# An antibody Fv against an arginine-rich face of chorismate mutase

An arginine projecting from a helix of chorismate mutase, a Pseudomonadota enzyme, was the most distinctive residue of this site, held between an aromatic ring and acidic side chains of the starting antibody Fv. All complexes were computer models, so structures and binding outcomes alike were predicted rather than measured.

Target sequence: MTKPPAKPATPASCRDLDEVRAHIDRLDAEIVALMAERSGYVGEAARFKPSREGVVDRARIEDIITNMRFRAQELGLEPDIAEAVFRRMIDAFIKFEKNEFDRLHEGD

Starting Fv: VH: EVKLEESGGGLVQPGGSMKLSCAASGFAFDLTWMDWVRQSPEKGLEWVAEISMESNDYATNYAESVKGRFTISRDDSRSVVYLQMNNLKPEDTGIYYCTGSLGLYWGQGTTLTVSS VL: DIVLTQSPASLAVSLGQRATISCRASESLLYLGINRLNWFQQKAGQPPKFLIYAASKLFSGVPARFSGSGSGTDFSLIIHPVEEDDTAVYFCQQYKGTPWTFGGGTKLEIK

The predicted pose of the binder on its target:
Amino acid sequence: MTKPPAKPATPASCRDLDEVRAHIDRLDAEIVALMAERSGYVGEAARFKPSREGVVDRARIEDIITNMRFRAQELGLEPDIAEAVFRRMIDAFIKFEKNEFDRLHEGD
Amino acid sequence: EVKLEESGGGLVQPGGSMKLSCAASGFAFDLTWMDWVRQSPEKGLEWVAEISMESNDYATNYAESVKGRFTISRDDSRSVVYLQMNNLKPEDTGIYYCTGSLGLYWGQGTTLTVSS
Amino acid sequence: DIVLTQSPASLAVSLGQRATISCRASESLLYLGINRLNWFQQKAGQPPKFLIYAASKLFSGVPARFSGSGSGTDFSLIIHPVEEDDTAVYFCQQYKGTPWTFGGGTKLEIK
């Protein structure tokens, strides 16, 4: 990625809780779509790993966490929220990638 | 706020054993690599051991100088990481820090002195 | 093991001036497009504190007067302008591969 996205606009003044929830529902759908795309690339990464142990790269994971804390601060998100969410997401994708590695190397 | 609180240090004779504990709070401990790092005037900061998460089968690694003598372990339900140290040598003397996330989080340290 | 050699061992700098601390690695720390080097600050009687990761990226909450530079085997921590609160020992650490090794430290004193 060559450039981070701009800081998001301040939320529109909502008239009621239903309008707030409509915005959150829209954002959740966008987040899930991005996670689906991420899973495609995580599965692709398994092809390039030399071993099952190589699926987990501690240095890479810590780079992601520190970068996301920094990006959160730039975008007005609490860095602790970003860390908590990304650590849980990465943990789930480690399990997914290990399963994909095993499937691609079945019978090796 | 993140807290790492080490305990269990003290004076021990060469050849003896000691177990260090580190109580963690304020972060997703069960999703974070934990390490022990020691500090002495002679060797400075020296990484000792690491332990991974359940998703990575709790895989461990050790510095060559402690391999076979030290065992790192964790109890995720209690948010504690341990360091069992056997066959202690004078060169193991130092301040032992519990760390998380490759030094993003540090405890205050606990002092081990190995001396006759 | 990747050896990190810091220089100088100690440094005295006047308030408001520039302090430059060097860290040299025995092999390239560049891995998958990232220079895997952290910088830490340790004040007397305290544990180390995280300053910089990936050689040049400031950790959240670290003052902008700290910066990191370098690539491959040669890295620098730069403090400008130096303030009274910067009296400490500074360490580099590589995170390219185990064992996770540290530099020997550089003591910064304010004249």

Numbering ran sequentially along each chain, not by an antibody scheme. The arginine, target R58, lay against heavy-chain W33 and L102 and formed salt bridges with heavy-chain D35 and E50. The heavy chain also reached target E83 to K98, while the light chain covered target A59 to N67. Each mutant was built on the working design, the best so far, and compared with it.

## The flanks at target D63 and D91

Carrying light-chain I34K and R36I, the binder was predicted to attach with about equal firmness, and neither substitution was kept. Position 36 lost its salt bridge to target D63, but K34 formed one instead, albeit near the positive target R60. The charge may simply have moved between neighbours.

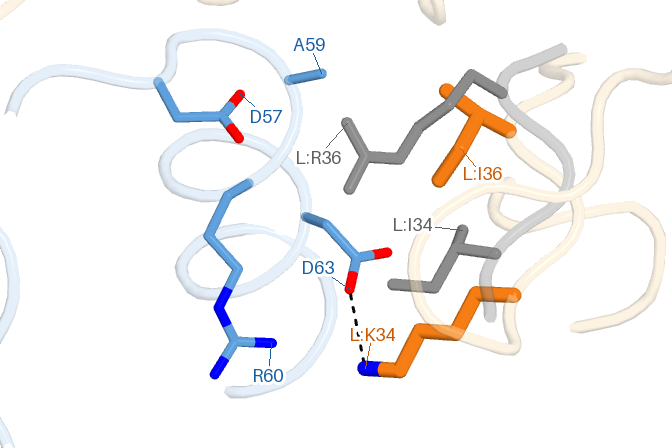
Light-chain I34K and R36I near target D57, A59, R60 and D63, with old side chains gray, new ones orange and target residues blue. Only one of the repeated predictions is pictured each time, with dashes for its possible hydrogen bonds; the text follows the consensus of the predictions, so the two can differ.

The heavy-chain S55T mutant's predicted affinity was roughly maintained, and serine stayed. Threonine kept the hydrogen bond to target D91 and added packing there, but neighbouring residues lost polar contacts with target K95 and K98.

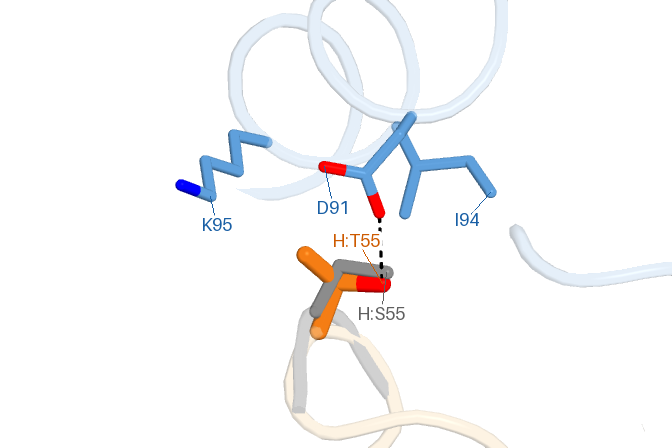
Heavy-chain S55T near target D91, I94 and K95.

## The heavy-chain loops from target R58 to K95

For the mutant with heavy-chain D30E and S101K, predicted affinity improved, and it became the working design. E30 preserved the salt bridge to target R88. K101 exchanged serine's hydrogen bonds to target E62 and R87 for a salt bridge to E83, despite the nearby positive R69 and R87. Lysine's reach plausibly helped, though neither substitution was tested alone.

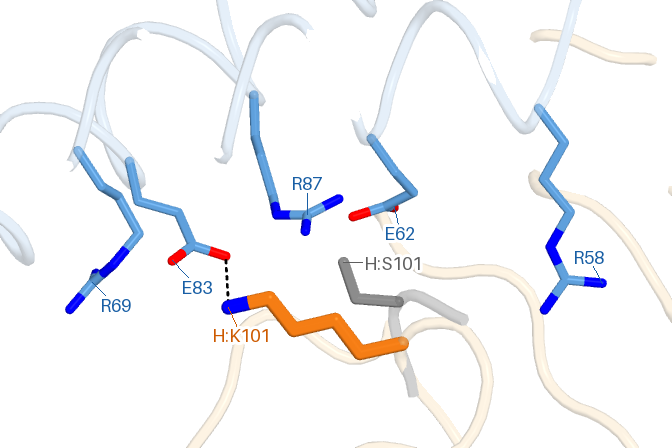
Heavy-chain S101K among target R58, E62, R69, E83 and R87.

Introducing heavy-chain E50Y and K101E decreased predicted affinity, and both were discarded. Tyrosine only grazed target R58, where glutamate had made a salt bridge. E101 paired with target R87 but sat near the acidic E62 and E83. Either change could have been responsible.

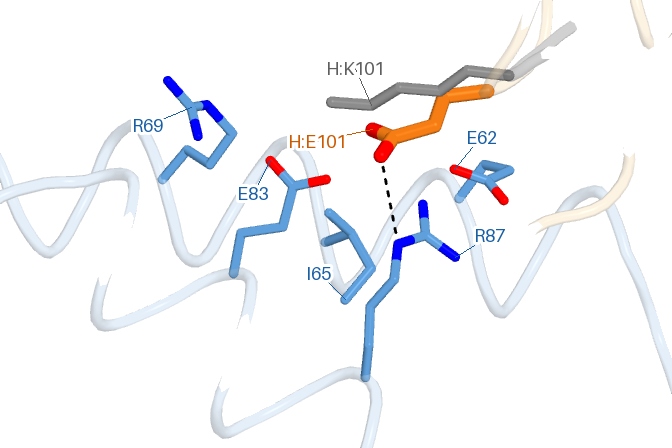
Heavy-chain K101E among target E62, R69, E83 and R87.

Heavy-chain L31D left the working design by far the better predicted binder. Leucine had rested against target R87, R88 and D91, whereas the mutant could not be placed reliably. A short carboxylate probably lost that nonpolar packing and may have been repelled by D91.

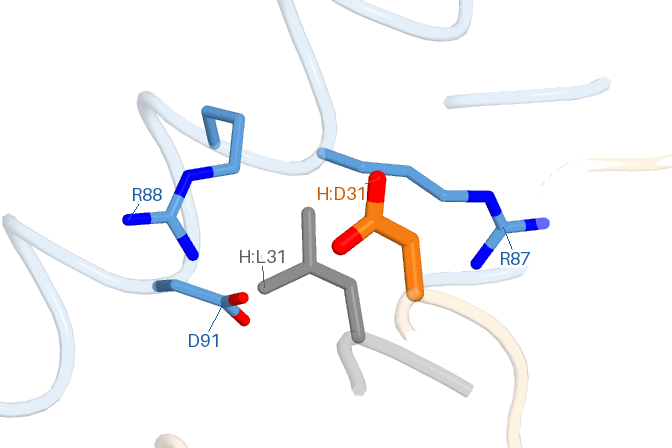
Heavy-chain L31D near target R87, R88 and D91.

With heavy-chain T32F, the binder was expected to bind more tightly, and this mutant became the working design. Threonine had scarcely reached target R87, but phenylalanine lay against it. Aromatic rings associate readily with arginine, which probably explained this isolated gain.

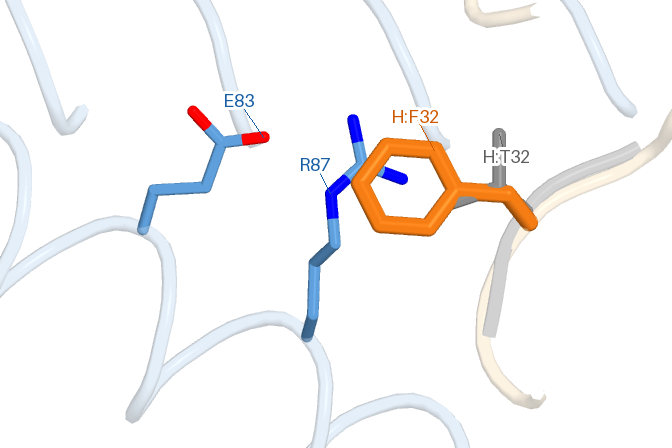
Heavy-chain T32F near target E83 and R87.

Carrying heavy-chain L31I and L102A, the binder was predicted to attach less firmly, so both leucines remained. Isoleucine kept the same partners at position 31, while alanine touched target E62 but no longer R58. Lost cover over R58 seemed the likelier cause, though a shape mismatch at 31 was not excluded.

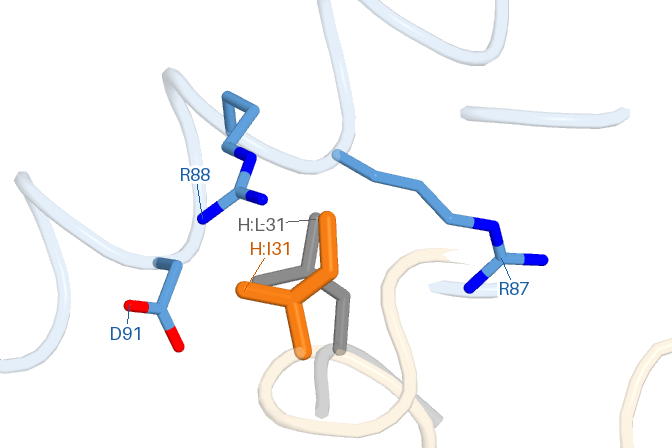
Heavy-chain L31I near target R87, R88 and D91.

With heavy-chain S55K and light-chain W100D together, predicted affinity decreased sharply, and the pair was dropped. Serine had hydrogen-bonded to target D91 beside I94 and K95, and tryptophan had only brushed R58. No dependable complex emerged, so crowding or repulsion between lysine and target K95 remained conjecture.

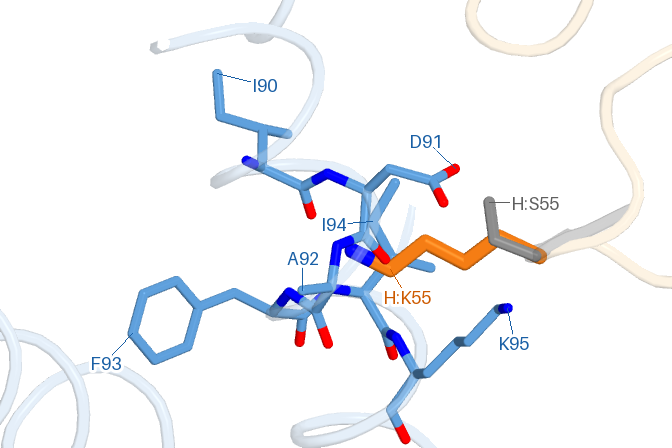
Heavy-chain S55K, laid onto the earlier design's pose, near target D91, I94 and K95.

For heavy-chain S55T on the current background, predicted affinity declined, and serine again stayed. The hydrogen bond to target D91 survived, but packing against I94 and K95 disappeared, as did the salt bridge from heavy-chain E54 to K95. The extra methyl group may have displaced the loop.

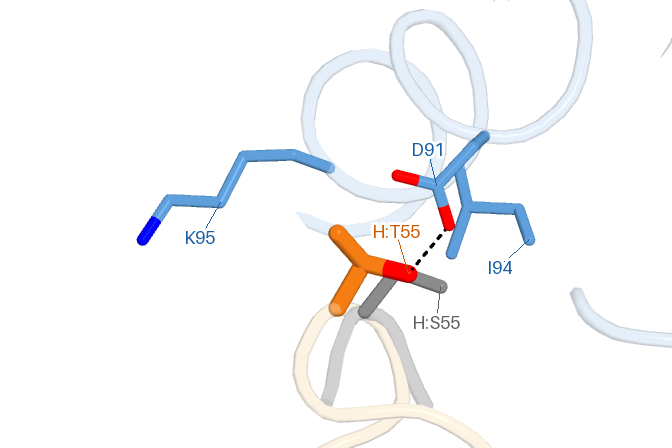
Heavy-chain S55T beside target D91, I94 and K95.

Introducing heavy-chain W33F and M53F increased predicted affinity, and both were carried forward. The smaller ring at 33 retained target V56 and R58 while giving up I61. F53 settled against target I94, which methionine had hardly reached. That hydrophobic contact was a plausible source of the gain, but was not isolated.

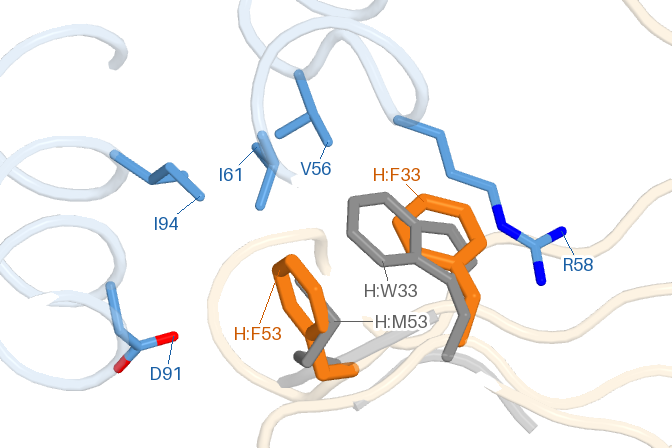
Heavy-chain W33F and M53F near target V56, R58, I61, D91 and I94.

Heavy-chain F33D, D35Y and L102R together left the working design a much stronger predicted binder than the mutant. D33 made a salt bridge to target R58 but lost V56, Y35 gave up the existing bridge to R58, and R102 made only marginal contact where leucine had packed. Apparently a relocated acid could not make up for the combined losses.

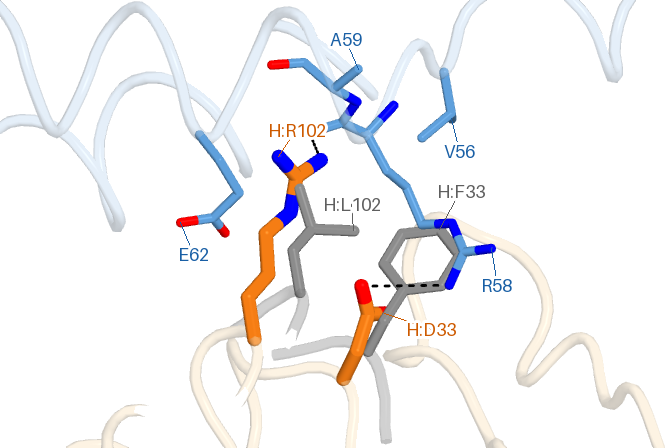
Heavy-chain L102R and F33D near target V56, R58, A59 and E62.

## The light-chain edge and its heavy-chain neighbours

With light-chain L32D, I34Y and W100I, the binder was expected to bind more tightly, and this became the working design. D32 turned a packing contact with target R60 into a salt bridge, and Y34 rested on D63, which isoleucine had lately only skimmed. I100 largely withdrew from target R58, while light-chain Y53 gained hydrogen bonds to the backbone of target E62 and D63. The individual contributions could not be separated.

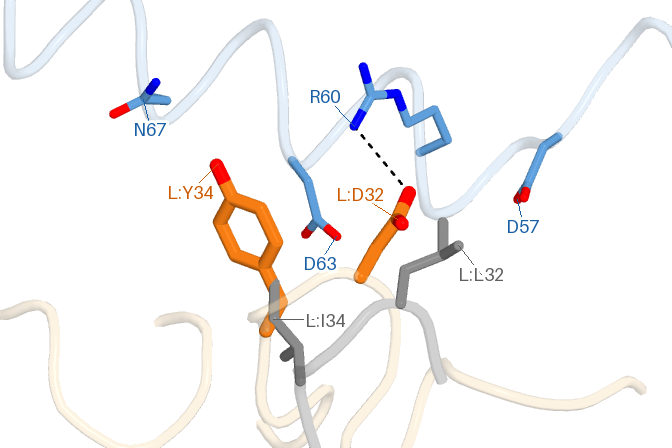
Light-chain L32D and I34Y near target D57, R60, D63 and N67.

Carrying light-chain R36Y, the binder was predicted to attach less firmly, and arginine was retained. Tyrosine still touched target A59 but could not form the salt bridge to D63. The bridge from light-chain D32 to target R60 and the backbone bonds of light-chain Y53 also vanished, suggesting that R36 steadied this whole edge.

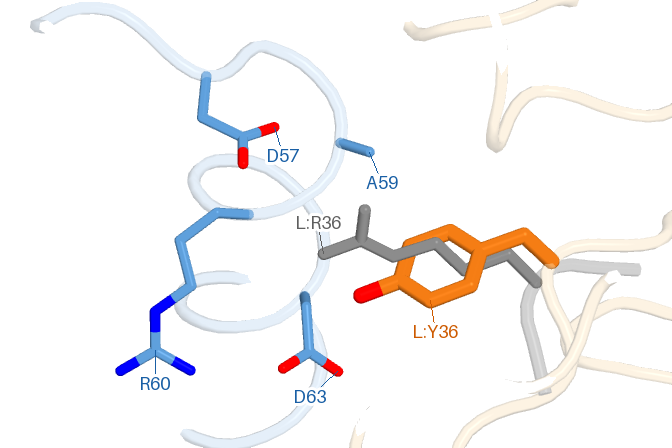
Light-chain R36Y near target D57, A59, R60 and D63.

For heavy-chain D35E combined with light-chain Y53N, predicted affinity fell steeply, and neither was adopted. E35 still paired with target R58. Asparagine contacted only target T66, abandoning tyrosine's hydrogen bonds to E62 and D63. This pointed to position 53, although the longer acid might also have strained the fit around R58.

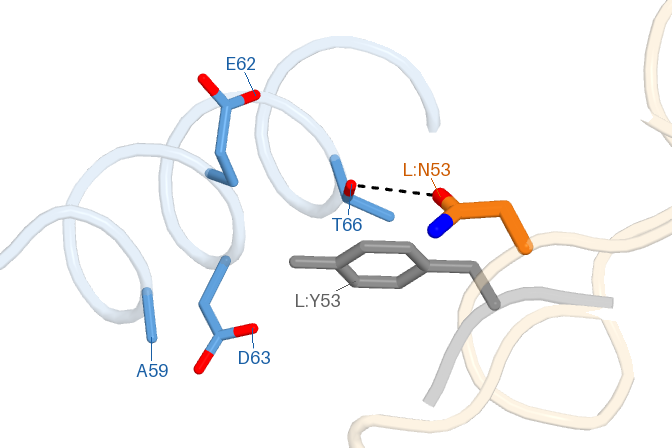
Light-chain Y53N near target A59, E62, D63 and T66.

For the mutant with heavy-chain L31R and light-chain Y53R, predicted affinity declined, leaving the working design in place. R31 bridged to target D91 but lost R87 and brought positive charge beside R88, whose salt bridge with heavy-chain E30 broke. R53 kept only the packing against target T66. Both sites offered plausible explanations.

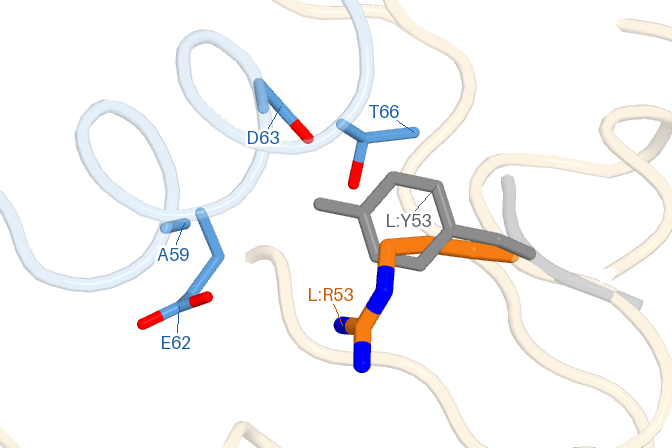
Light-chain Y53R near target A59, E62, D63 and T66.

Introducing light-chain Y31K and R36F decreased predicted affinity, and both were set aside. K31 formed a salt bridge with target D57, which tyrosine had scarcely contacted. F36, however, reproduced the losses seen with R36Y, suggesting that the new bridge could not replace the one to target D63.

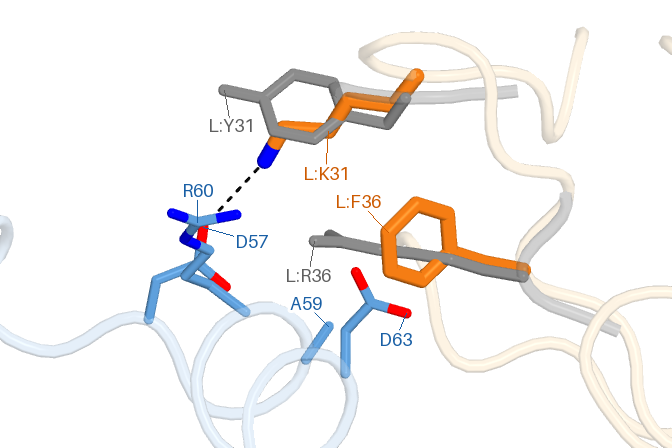
Light-chain R36F and Y31K near target D57, A59, R60 and D63.

Heavy-chain S55T, on this later background, roughly matched the working design in predicted binding and was not adopted. Threonine kept the hydrogen bond to target D91 but lost I94 and K95, and heavy-chain E54 again lost its salt bridge. A backbone hydrogen bond to target K98, present in both neutral S55T mutants, may have compensated.

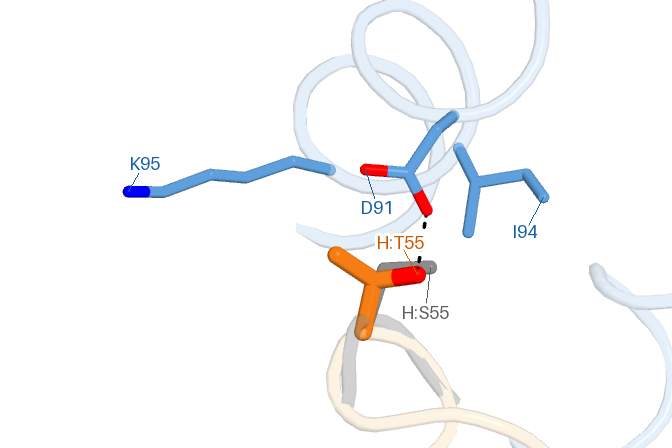
Heavy-chain S55T alongside target D91, I94 and K95.

## What the site favored

The best design carried heavy-chain D30E, T32F, W33F, M53F and S101K with light-chain L32D, I34Y and W100I. It was predicted to bind far better than the starting Fv, through a confidently modelled interface.

Final Fv: VH: EVKLEESGGGLVQPGGSMKLSCAASGFAFELFFMDWVRQSPEKGLEWVAEISFESNDYATNYAESVKGRFTISRDDSRSVVYLQMNNLKPEDTGIYYCTGKLGLYWGQGTTLTVSS VL: DIVLTQSPASLAVSLGQRATISCRASESLLYDGYNRLNWFQQKAGQPPKFLIYAASKLFSGVPARFSGSGSGTDFSLIIHPVEEDDTAVYFCQQYKGTPITFGGGTKLEIK

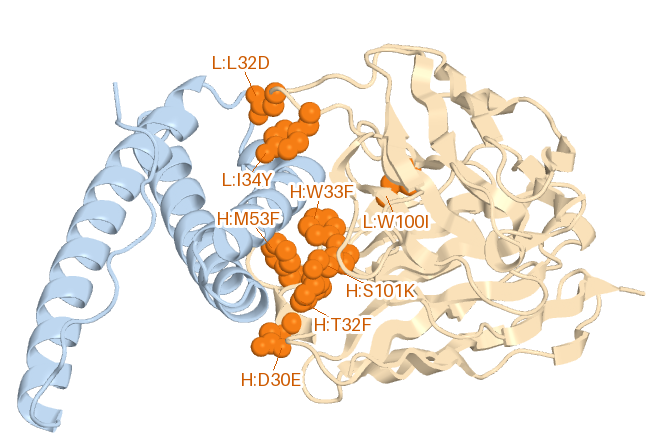
The final complex, with the target pale blue, the binder pale orange and side chains differing from the start as orange spheres.

The predictions favored surrounding target arginines with both acids and nonpolar surface. Around R58, this meant heavy-chain D35 and E50 with F33 and L102. Around R87 and R88, it meant an acid at heavy-chain 30, leucine at 31 and phenylalanine at 32, the last being the only gain traced to a single substitution. Heavy-chain K101 opposite target E83, F53 against I94 and a small hydroxyl side chain at 55 for D91 completed that side.

On the light chain, the models favored a positive charge facing target D63, supplied by R36, and tyrosine at framework position 53 to hydrogen-bond along the helix. An acid at 32 opposite target R60 and tyrosine at 34 were supported only as part of a group.

The predictions argued against charge at heavy-chain 31, an aromatic replacement for light-chain R36, and combinations that stripped acids or packing from target R58, replaced light-chain Y53 or put lysine at heavy-chain 55. New salt bridges repeatedly failed to improve predicted binding when established packing or charge pairs were given up alongside them.